# Antibody substitutions against a DUF4224 domain-containing protein

Target, a DUF4224 domain-containing protein: MAAKQHTITAQEVQEIAGVGRGDLVRLVSFTGRATGVTATVSRFTSRGVWVTTKAGAKECWHPSDVRRVRKAAPRG

Starting antibody Fv, numbered sequentially along each chain: VH: QVQLVQSGAEVKKPGSSVKVSCKASGYTATYSIDSWVRQAPGQGLEYLGYIDTNDGDTNYNDKFKGRVTITADKSTSTAYMELSSLRSEDTAVYYCARDFPAPFQPSGWVWGQGTMVTVSS VL: DVVMTQSPLSLPVTLGQPASISCRSSQSLLPSDGFNYLYWFQQRPGQSPRRLIYKVSFLDSGVPDRFSGSGSGTDFTLKISRVEAEDVGVYYCMQVLQEPFTFGQGTKLEIK

Modelled complex:
């Protein structure tokens, strides 16, 4: 019970972030202000939301600090 | 880990000014929100204001009505808070609390060790 | 200003027993992005505060999992499942949604 909030699943990470694979997202500060950093969502793990920056860097962001900028285009 | 070291304790006379510094070391982002909080002896925490280092935007608690100025020097990773027209009621420990949003860690405040400012005649 | 009200303000607890601290805000801390902008800090005697929990329920690194946070909107709770001697100190909730950011009055936890 007490450890439940520390060992979240990849699915729970996605639910918390409220974003999907391929979405353009931004990193926010603890107040919700935009930091100016954006990236594209690649996947979810128990560690967080994995993103790829414009420069190609792979980063993992905490799900509570991710905000959608634009939904991914529908797949054909 | 980010660590914050503040300047040393100060004793000031009423009507003077104090400027407290807060230097960050360790892994830091190029962006931060640098906040200042004070705690009078035996009292709770009181927010003074912040500077957003991305655009230089500041916000100050109206209680202090232009007596507080918060600045940052990104080249030295140092935040500053200046409080002018000091009164005995300003005697407190002054903390910097800085948010360095970065990959692989949640955003939120890291606190300095505090700087005691004593205002007395 | 958003008023943050903690209860109790003094919390004597027997070692090994649970503790619970309430924090209420005068306005909702849940804006349209779906996150409550509510933080908990711990201040041990003679020390600066440290962050304990961010955005209601996420524990900071190094915080023991006997600590947990819950709530939404205007009502929030910090719980310690089994109080230890090192938990002595003052606990503050803080809202960071509406400027000026504000703290609760603090809850002093003591071992009785």
């Amino acid at each position: 019970m007490a450890a439940k909030q520390h060992t979240i699943t990849a699915q729970e990470v996605q639910e918390i972030a409220g974003v999907g694979r391929g979405d353009l997202v931004r990193l926010v500060s603890f107040t919700g202000r935009a930091t100016g950093v954006t990236a594209t969502v690649s996947r979810f793990t128990s560690r967080g939301v994995w993103v790829t920056t414009k420069a190609g860097a792979k980063e993992c962001w905490h799900p509570s600090d991710v905000r959608r900028v634009r939904k991914a285009a529908p797949r054909g | 880990q980010v660590q914050l070291v503040q300047s040393g304790a100060e004793v000031k006379k009423p009507g003077s000014s104090v400027k407290v510094s807060c230097k960050a070391s360790g892994y830091t982002a190029t962006y931060s929100i640098d906040s200042w909080v004070r705690q009078a002896p035996g009292q709770g925490l009181e927010y003074l204001g912040y500077i957003d280092t991305n655009d230089g935007d500041t916000n100050y608690n109206d209680k202090f009505k232009g007596r507080v100025t918060i600045t940052a020097d990104k080249s030295t990773s140092t935040a500053y808070m200046e409080l002018s027209s000091l009164r005995s009621e300003d005697t407190a420990v002054y903390y910097c609390a800085r948010d360095f949003p970065a990959p692989f860690q949640p955003s939120g405040w890291v606190w300095g060790q505090g700087t005691m400012v004593t205002v007395s005649s | 200003d958003v008023v943050m009200t903690q209860s109790p303000l003094s919390l004597p607890v027997t070692l090994g027993q649970p503790a619970s601290i309430s924090c209420r805000s005068s306005q909702s801390l849940l804006p349209s992005d779906g996150f409550n902008y509510l933080y908990w800090f711990q201040q041990r005697p003679g020390q600066s505060p440290r962050r304990l929990i961010y955005k209601v329920s996420f524990l900071d690194s190094g915080v023991p999992d006997r600590f947990s946070g819950s709530g939404s909107g205007t009502d929030f709770t910090l719980k310690i499942s089994r109080v230890e001697a090192e938990d002595v100190g003052v606990y503050y909730c803080m809202q960071v949604l509406q400027e000026p950011f504000t703290f609760g009055q603090g809850t002093k936890l003591e071992i009785k």

Every gain, loss and unchanged result described here, like every structure, is a computational estimate rather than a measurement.

## Round 1: lysine in place of heavy Asp99, asparagine in place of light Asp33

Computed binding goes down sharply. In the starting template, heavy Asp99 hydrogen-bonds to the backbone of target Phe30, and light Asp33 forms a salt bridge with target Arg67. The variant has no reliable pose, so the cause remains open.

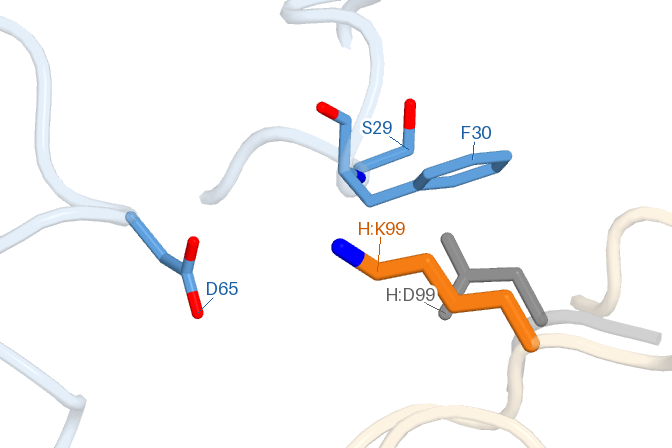
Lysine in place of heavy Asp99, overlaid on the template's pose near target Ser29, Phe30 and Asp65 (old side chain gray, new orange, target blue). Throughout, dashed lines are the polar contacts of just the one model drawn; the text goes by what most predictions agree on, which may be fewer bonds.

## Round 2: tyrosine in place of heavy Pro103, histidine in place of light Tyr37

This pair is expected to hurt. Heavy Pro103 rests against target Glu59, while light Tyr37 covers target Phe30 through Gly32 and hydrogen-bonds to Arg67. Neither replacement can be placed with confidence.

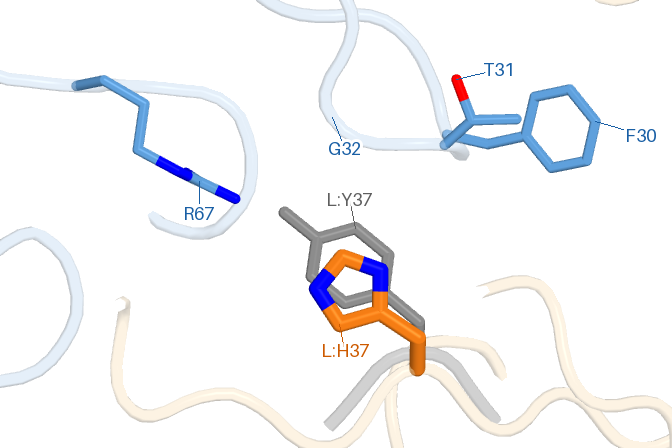
Histidine in place of light Tyr37, overlaid on the template's pose near target Phe30 and Arg67.

## Round 3: tyrosine in place of heavy Asp99, asparagine in place of heavy Pro101, serine in place of light Val96

The variant is predicted to bind far better and becomes the template. Heavy Tyr99 packs against target Ser29 and Phe30 and hydrogen-bonds to Asp65. Light Ser96 adds a bond to the target Phe30 backbone, which valine's side chain cannot make. Heavy Asn101 only grazes the target.

The pose also shifts, bringing heavy Thr30 to target Glu59 and heavy Phe104 to target Lys58, and no single substitution can take the credit.

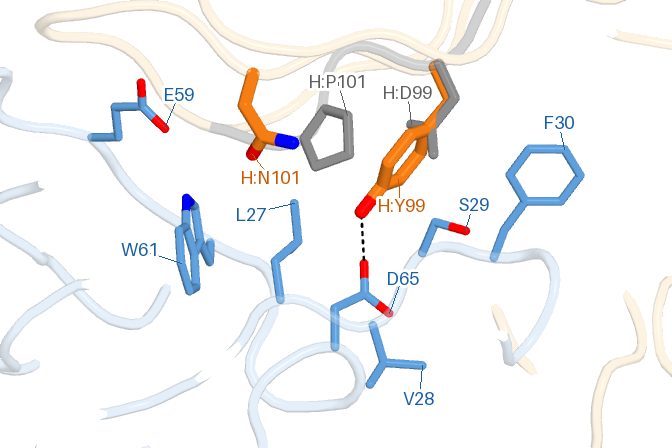
Tyrosine and asparagine in place of heavy Asp99 and Pro101 near target Phe30, Glu59 and Asp65, with the old binder overlaid on the new pose.

## Round 4: threonine in place of heavy Asn101, lysine in place of light Pro31

Computed binding goes up, and both substitutions enter the template. Heavy Thr101 packs against target Leu27 and Trp61 and hydrogen-bonds to Glu59; its methyl and hydroxyl groups plausibly suit this mixed patch. Light Lys31 bonds to the target Gly32 backbone, where proline had no lasting contact. Either or both may contribute.

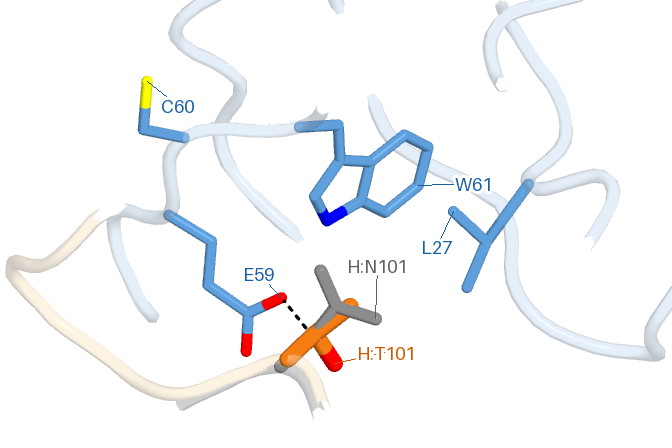
Threonine in place of heavy Asn101, near target Leu27, Glu59 and Trp61.

## Round 5: arginine in place of heavy Thr30, glutamine in place of light Lys31, valine in place of light Phe58

This combination ranks far lower. It puts at risk the bonds to target Glu59 and Gly32, plus light Phe58's packing against target Ile8, Ile16 and His62. Valine may be too small there, but no dependable pose is available to check.

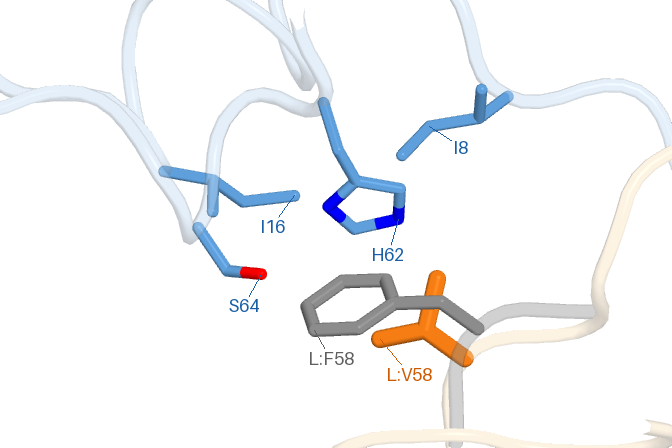
Valine in place of light Phe58, overlaid on the template's pose near target Ile8, Ile16 and His62.

## Round 6: serine in place of light Asp33, aspartate in place of light Ser61

Predicted binding holds about level, and the template stays. Light Ser33 replaces the salt bridge to target Arg67 with a hydrogen bond, while light Asp61 gains a bridge to target Arg47. These effects may cancel, or both may be small.

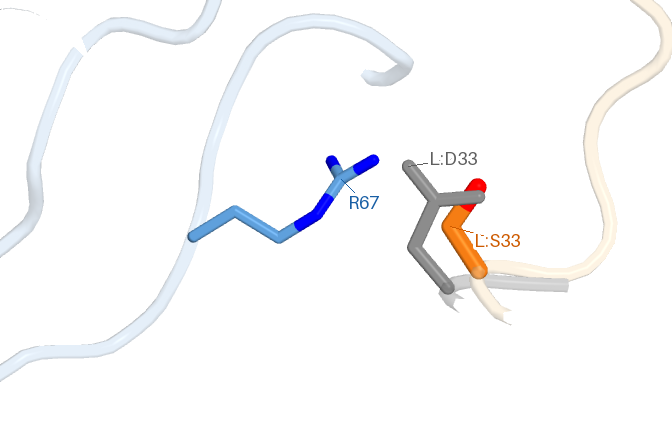
Serine in place of light Asp33, beside target Arg67.

## Round 7: glycine in place of light Lys31, tyrosine in place of light Phe35

The ranking hardly moves, so neither is kept. Glycine gives up the bond to target Gly32. Tyrosine preserves ring packing against target Ser64 and Arg67 and adds a bond to the Ile16 backbone, possibly compensating.

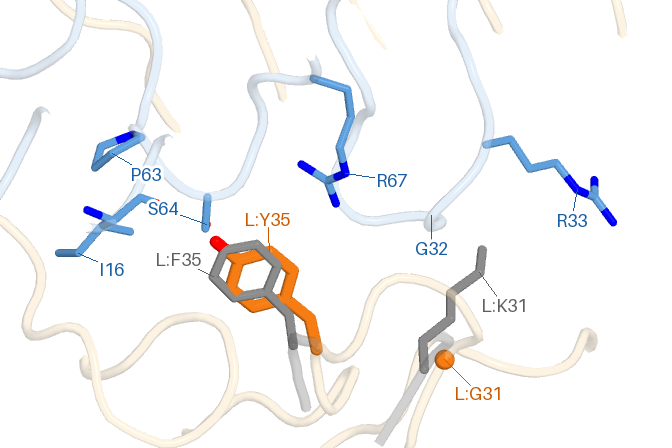
Glycine and tyrosine in place of light Lys31 and Phe35, near target Ile16, Gly32 and Arg67.

## Round 8: glutamate in place of heavy Ala102, threonine in place of light Tyr37, serine in place of light Lys55

Together these are predicted to diminish binding greatly. The antibody sits differently, with light Thr37 out of steady contact and heavy Glu102 merely brushing target Arg47. Light Ser55 touches target Ile16 but lacks lysine's bonds to target Ser64 and salt bridge to Asp65. The shorter light-chain residues may fail to anchor the earlier pose.

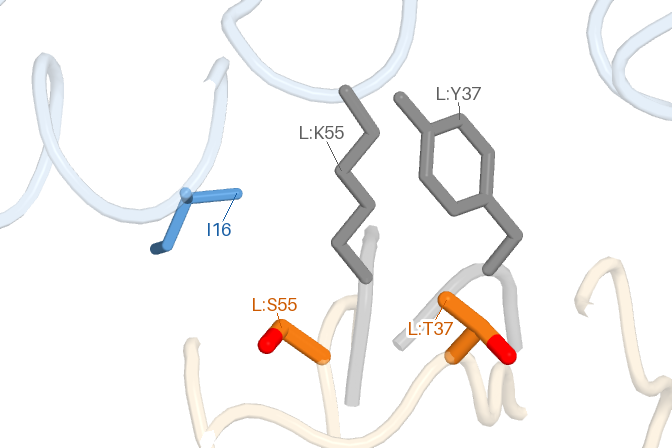
Threonine and serine in place of light Tyr37 and Lys55 with target Ile16, the old binder overlaid on the new pose.

## Round 9: aspartate in place of heavy Tyr99, glutamine in place of heavy Trp109, tyrosine in place of light Phe35

Computed binding is essentially unchanged, and the template stands. Heavy Asp99 still touches target Phe30 but loses Ser29 and Asp65, and heavy Gln109 leaves target Phe30. New bonds from light Tyr35 to the target Ile16 backbone and heavy Ser107 to the target Cys60 backbone may offset this.

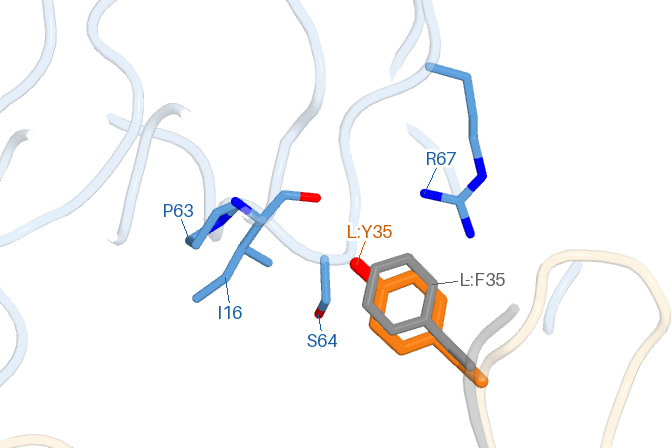
Tyrosine in place of light Phe35, near target Ile16, Ser64 and Arg67.

## Round 10: glycine in place of heavy Ser107, tyrosine in place of light Ser96

This variant is predicted to bind worse. Glycine retains the backbone bond to target Cys60, which needs no side chain. Light Tyr96 packs against target Phe30 and Thr31 but loses serine's hydrogen bond. Heavy Tyr50 and light Phe101 also lose packing on that loop, suggesting crowding.

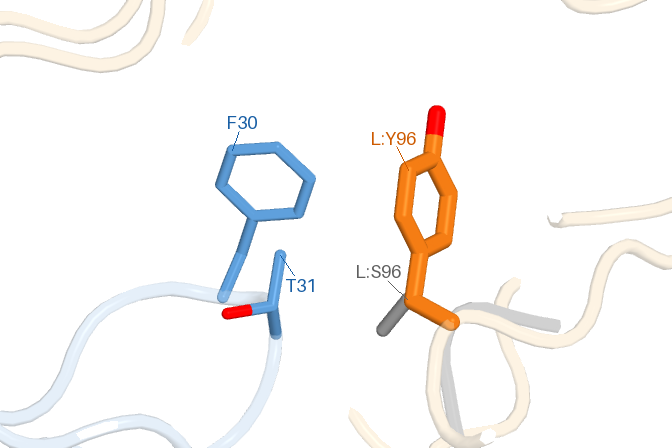
Tyrosine in place of light Ser96, beside target Phe30 and Thr31.

## Round 11: glycine in place of heavy Phe104, alanine in place of light Ser96, valine in place of light Phe101

These substitutions are expected to hurt badly. They remove the heavy-chain ring lying on target Lys58, the light-chain ring on target Phe30 and Thr31, and the hydroxyl bonded to Phe30's backbone. Lost packing is a plausible cause, though the new pose is uncertain.

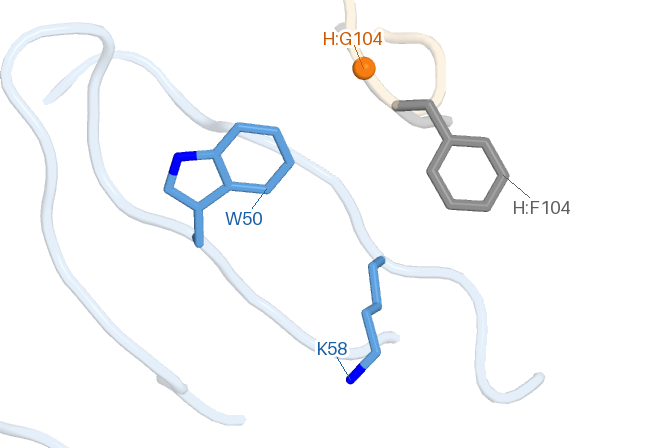
Glycine in place of heavy Phe104, near target Trp50 and Lys58.

## Round 12: glutamate in place of heavy Asp57, methionine in place of heavy Gln105, glutamine in place of light Glu99

The variant ranks alongside the template and is not adopted. Heavy Glu57 conserves the negative charge and the salt bridge to target Arg33. The other positions have at most glancing contact before and after, consistent with little effect.

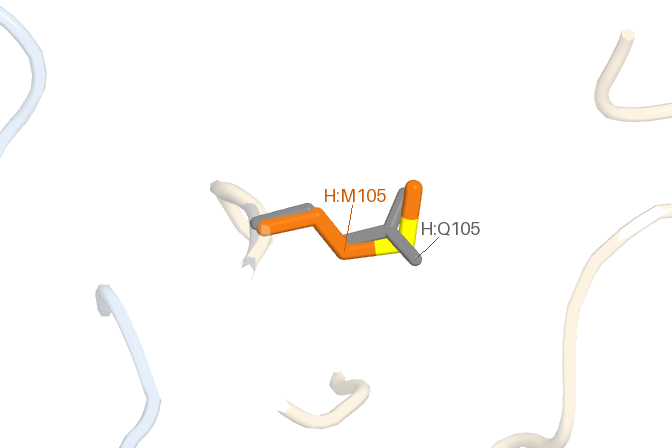
Methionine in place of heavy Gln105, with no target residue near enough to draw.

## Round 13: asparagine in place of both heavy Tyr31 and heavy Tyr99, aspartate in place of light Lys31

Computed binding goes down steeply. Heavy Asn31 keeps target Val37 but loses Leu27 and Thr35. Heavy Asn99 still bonds to target Asp65 without packing on Ser29 or Phe30, and light Asp31 drops the bond to target Gly32. Rounds 7 and 9 tolerate other replacements at light 31 and heavy 99, so suspicion falls on losing heavy Tyr31, without proof.

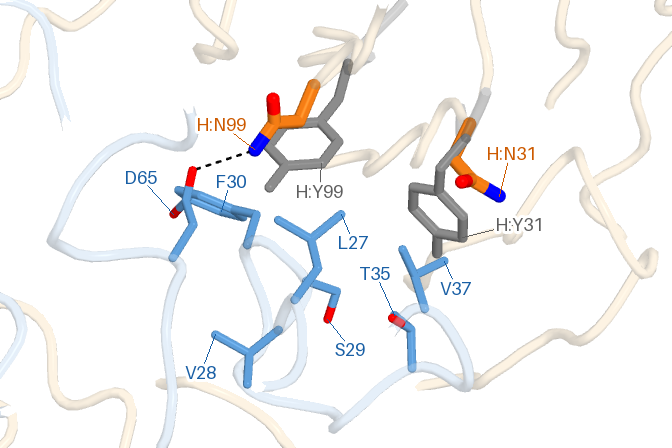
Asparagines in place of heavy Tyr31 and Tyr99, near target Leu27, Phe30, Val37 and Asp65.

## Round 14: aspartate in place of heavy Trp109, asparagine in place of light Asp33

Little change in binding is predicted, and the template remains. Heavy Asp109 leaves target Phe30, while light Asn33, Phe35 and Tyr37 lose interactions with target Arg67. Heavy Ile33 gains packing on target Thr31, but the contacts do not readily explain such tolerance.

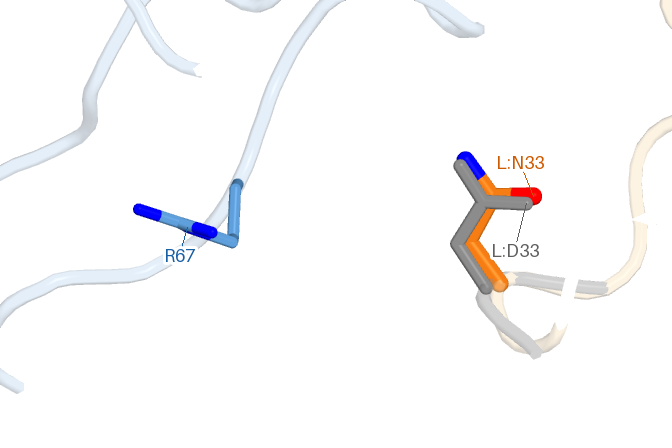
Asparagine in place of light Asp33, near target Arg67.

## Round 15: alanine in place of heavy Tyr99, leucine in place of light Tyr37

This pair ranks about even and is not carried forward. Alanine keeps contact with target Phe30, whereas leucine only skims that loop, and the tyrosines' bonds to target Asp65 and Arg67 vanish. Heavy Ser107 gains a bond to target Cys60. Neither tyrosine appears indispensable.

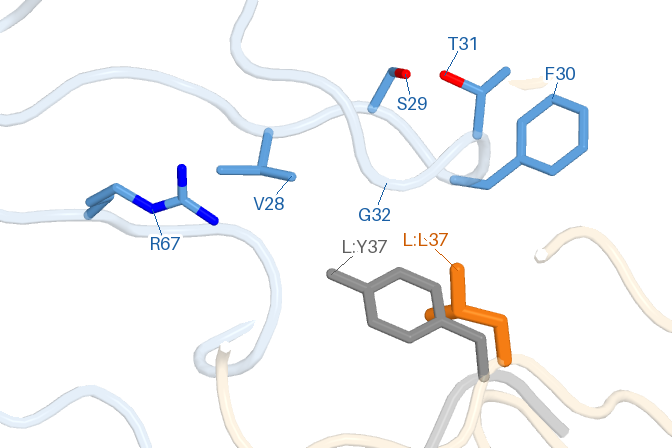
Leucine in place of light Tyr37, near target Phe30, Thr31 and Arg67.

## Round 16: glycine in place of heavy Phe104, proline in place of light Phe101

The design is predicted to bind much worse. Glycine loses target Lys58, and proline keeps target Thr31 but not Phe30. The pose shifts, separating heavy Thr30 from target Glu59. As in round 11, both rings go together, so their contributions cannot be separated.

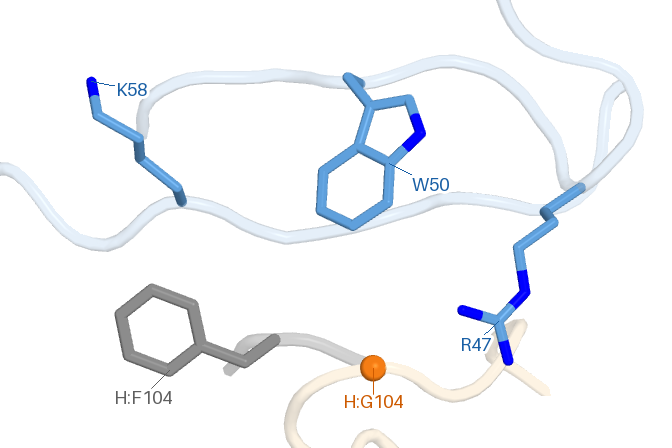
Glycine in place of heavy Phe104, near target Arg47, Trp50 and Lys58.

## Round 17: lysine in place of heavy Thr30, tyrosine in place of heavy Ser35, leucine in place of heavy Gln105

This set is predicted to diminish binding. Despite its complementary charge, lysine scarcely meets target Glu59, to which threonine hydrogen-bonds. Heavy Tyr35 gains packing on target Phe30, but heavy Tyr50 loses target Thr31 and heavy Thr101 loses target Trp61, perhaps through crowding. Leucine stays peripheral.

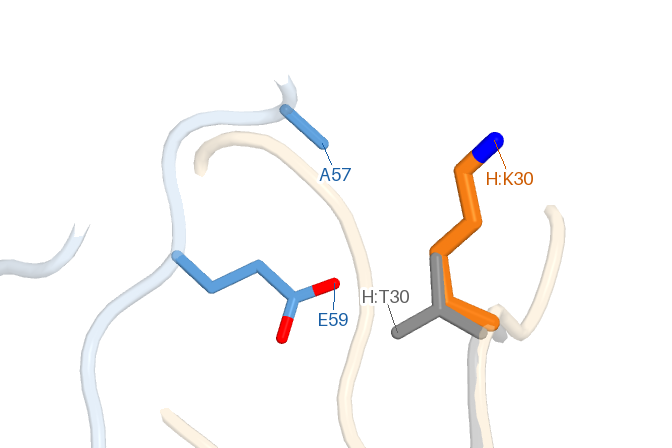
Lysine in place of heavy Thr30, near target Ala57 and Glu59.

## What the predictions favor

The best design is the round 4 template, carrying heavy Tyr99 and Thr101 with light Lys31 and Ser96. It ranks far above the start, with a confidently modelled interface.

Its sequence: VH: QVQLVQSGAEVKKPGSSVKVSCKASGYTATYSIDSWVRQAPGQGLEYLGYIDTNDGDTNYNDKFKGRVTITADKSTSTAYMELSSLRSEDTAVYYCARYFTAPFQPSGWVWGQGTMVTVSS VL: DVVMTQSPLSLPVTLGQPASISCRSSQSLLKSDGFNYLYWFQQRPGQSPRRLIYKVSFLDSGVPDRFSGSGSGTDFTLKISRVEAEDVGVYYCMQSLQEPFTFGQGTKLEIK

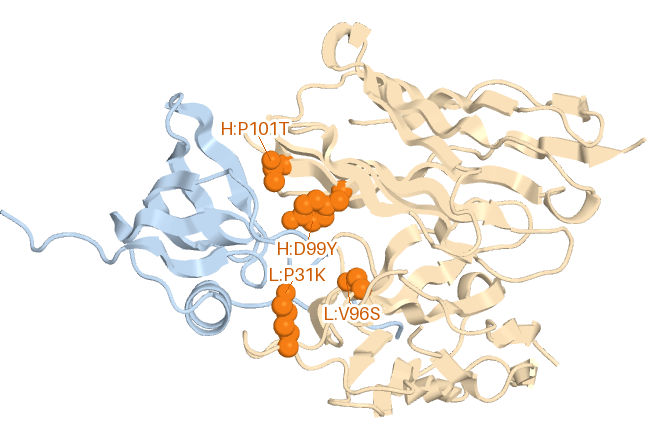
The whole complex, with target pale blue, antibody pale orange and side chains differing from the start as orange spheres.

The predictions favor surrounding target Phe30 with packing residues, including light Tyr39 and Phe101, while a small polar residue at light 96 bonds to its backbone. Along target Lys58 to Trp61, they favor threonines at heavy 30 and 101 and an aromatic ring at heavy 104. Rings at heavy 31 and light 58, lysine at light 55 facing target Asp65, and an acid at heavy 57 facing target Arg33 also look worth keeping.

Light 33 and heavy 109 appear more forgiving, and heavy 99 and light 37 accept some smaller residues. The predictions disfavor removing heavy Phe104 and light Phe101 together, adding bulk at light 96 or heavy 35, and placing long basic residues at heavy 30. Because substitutions always come in groups, each positional preference remains an inference.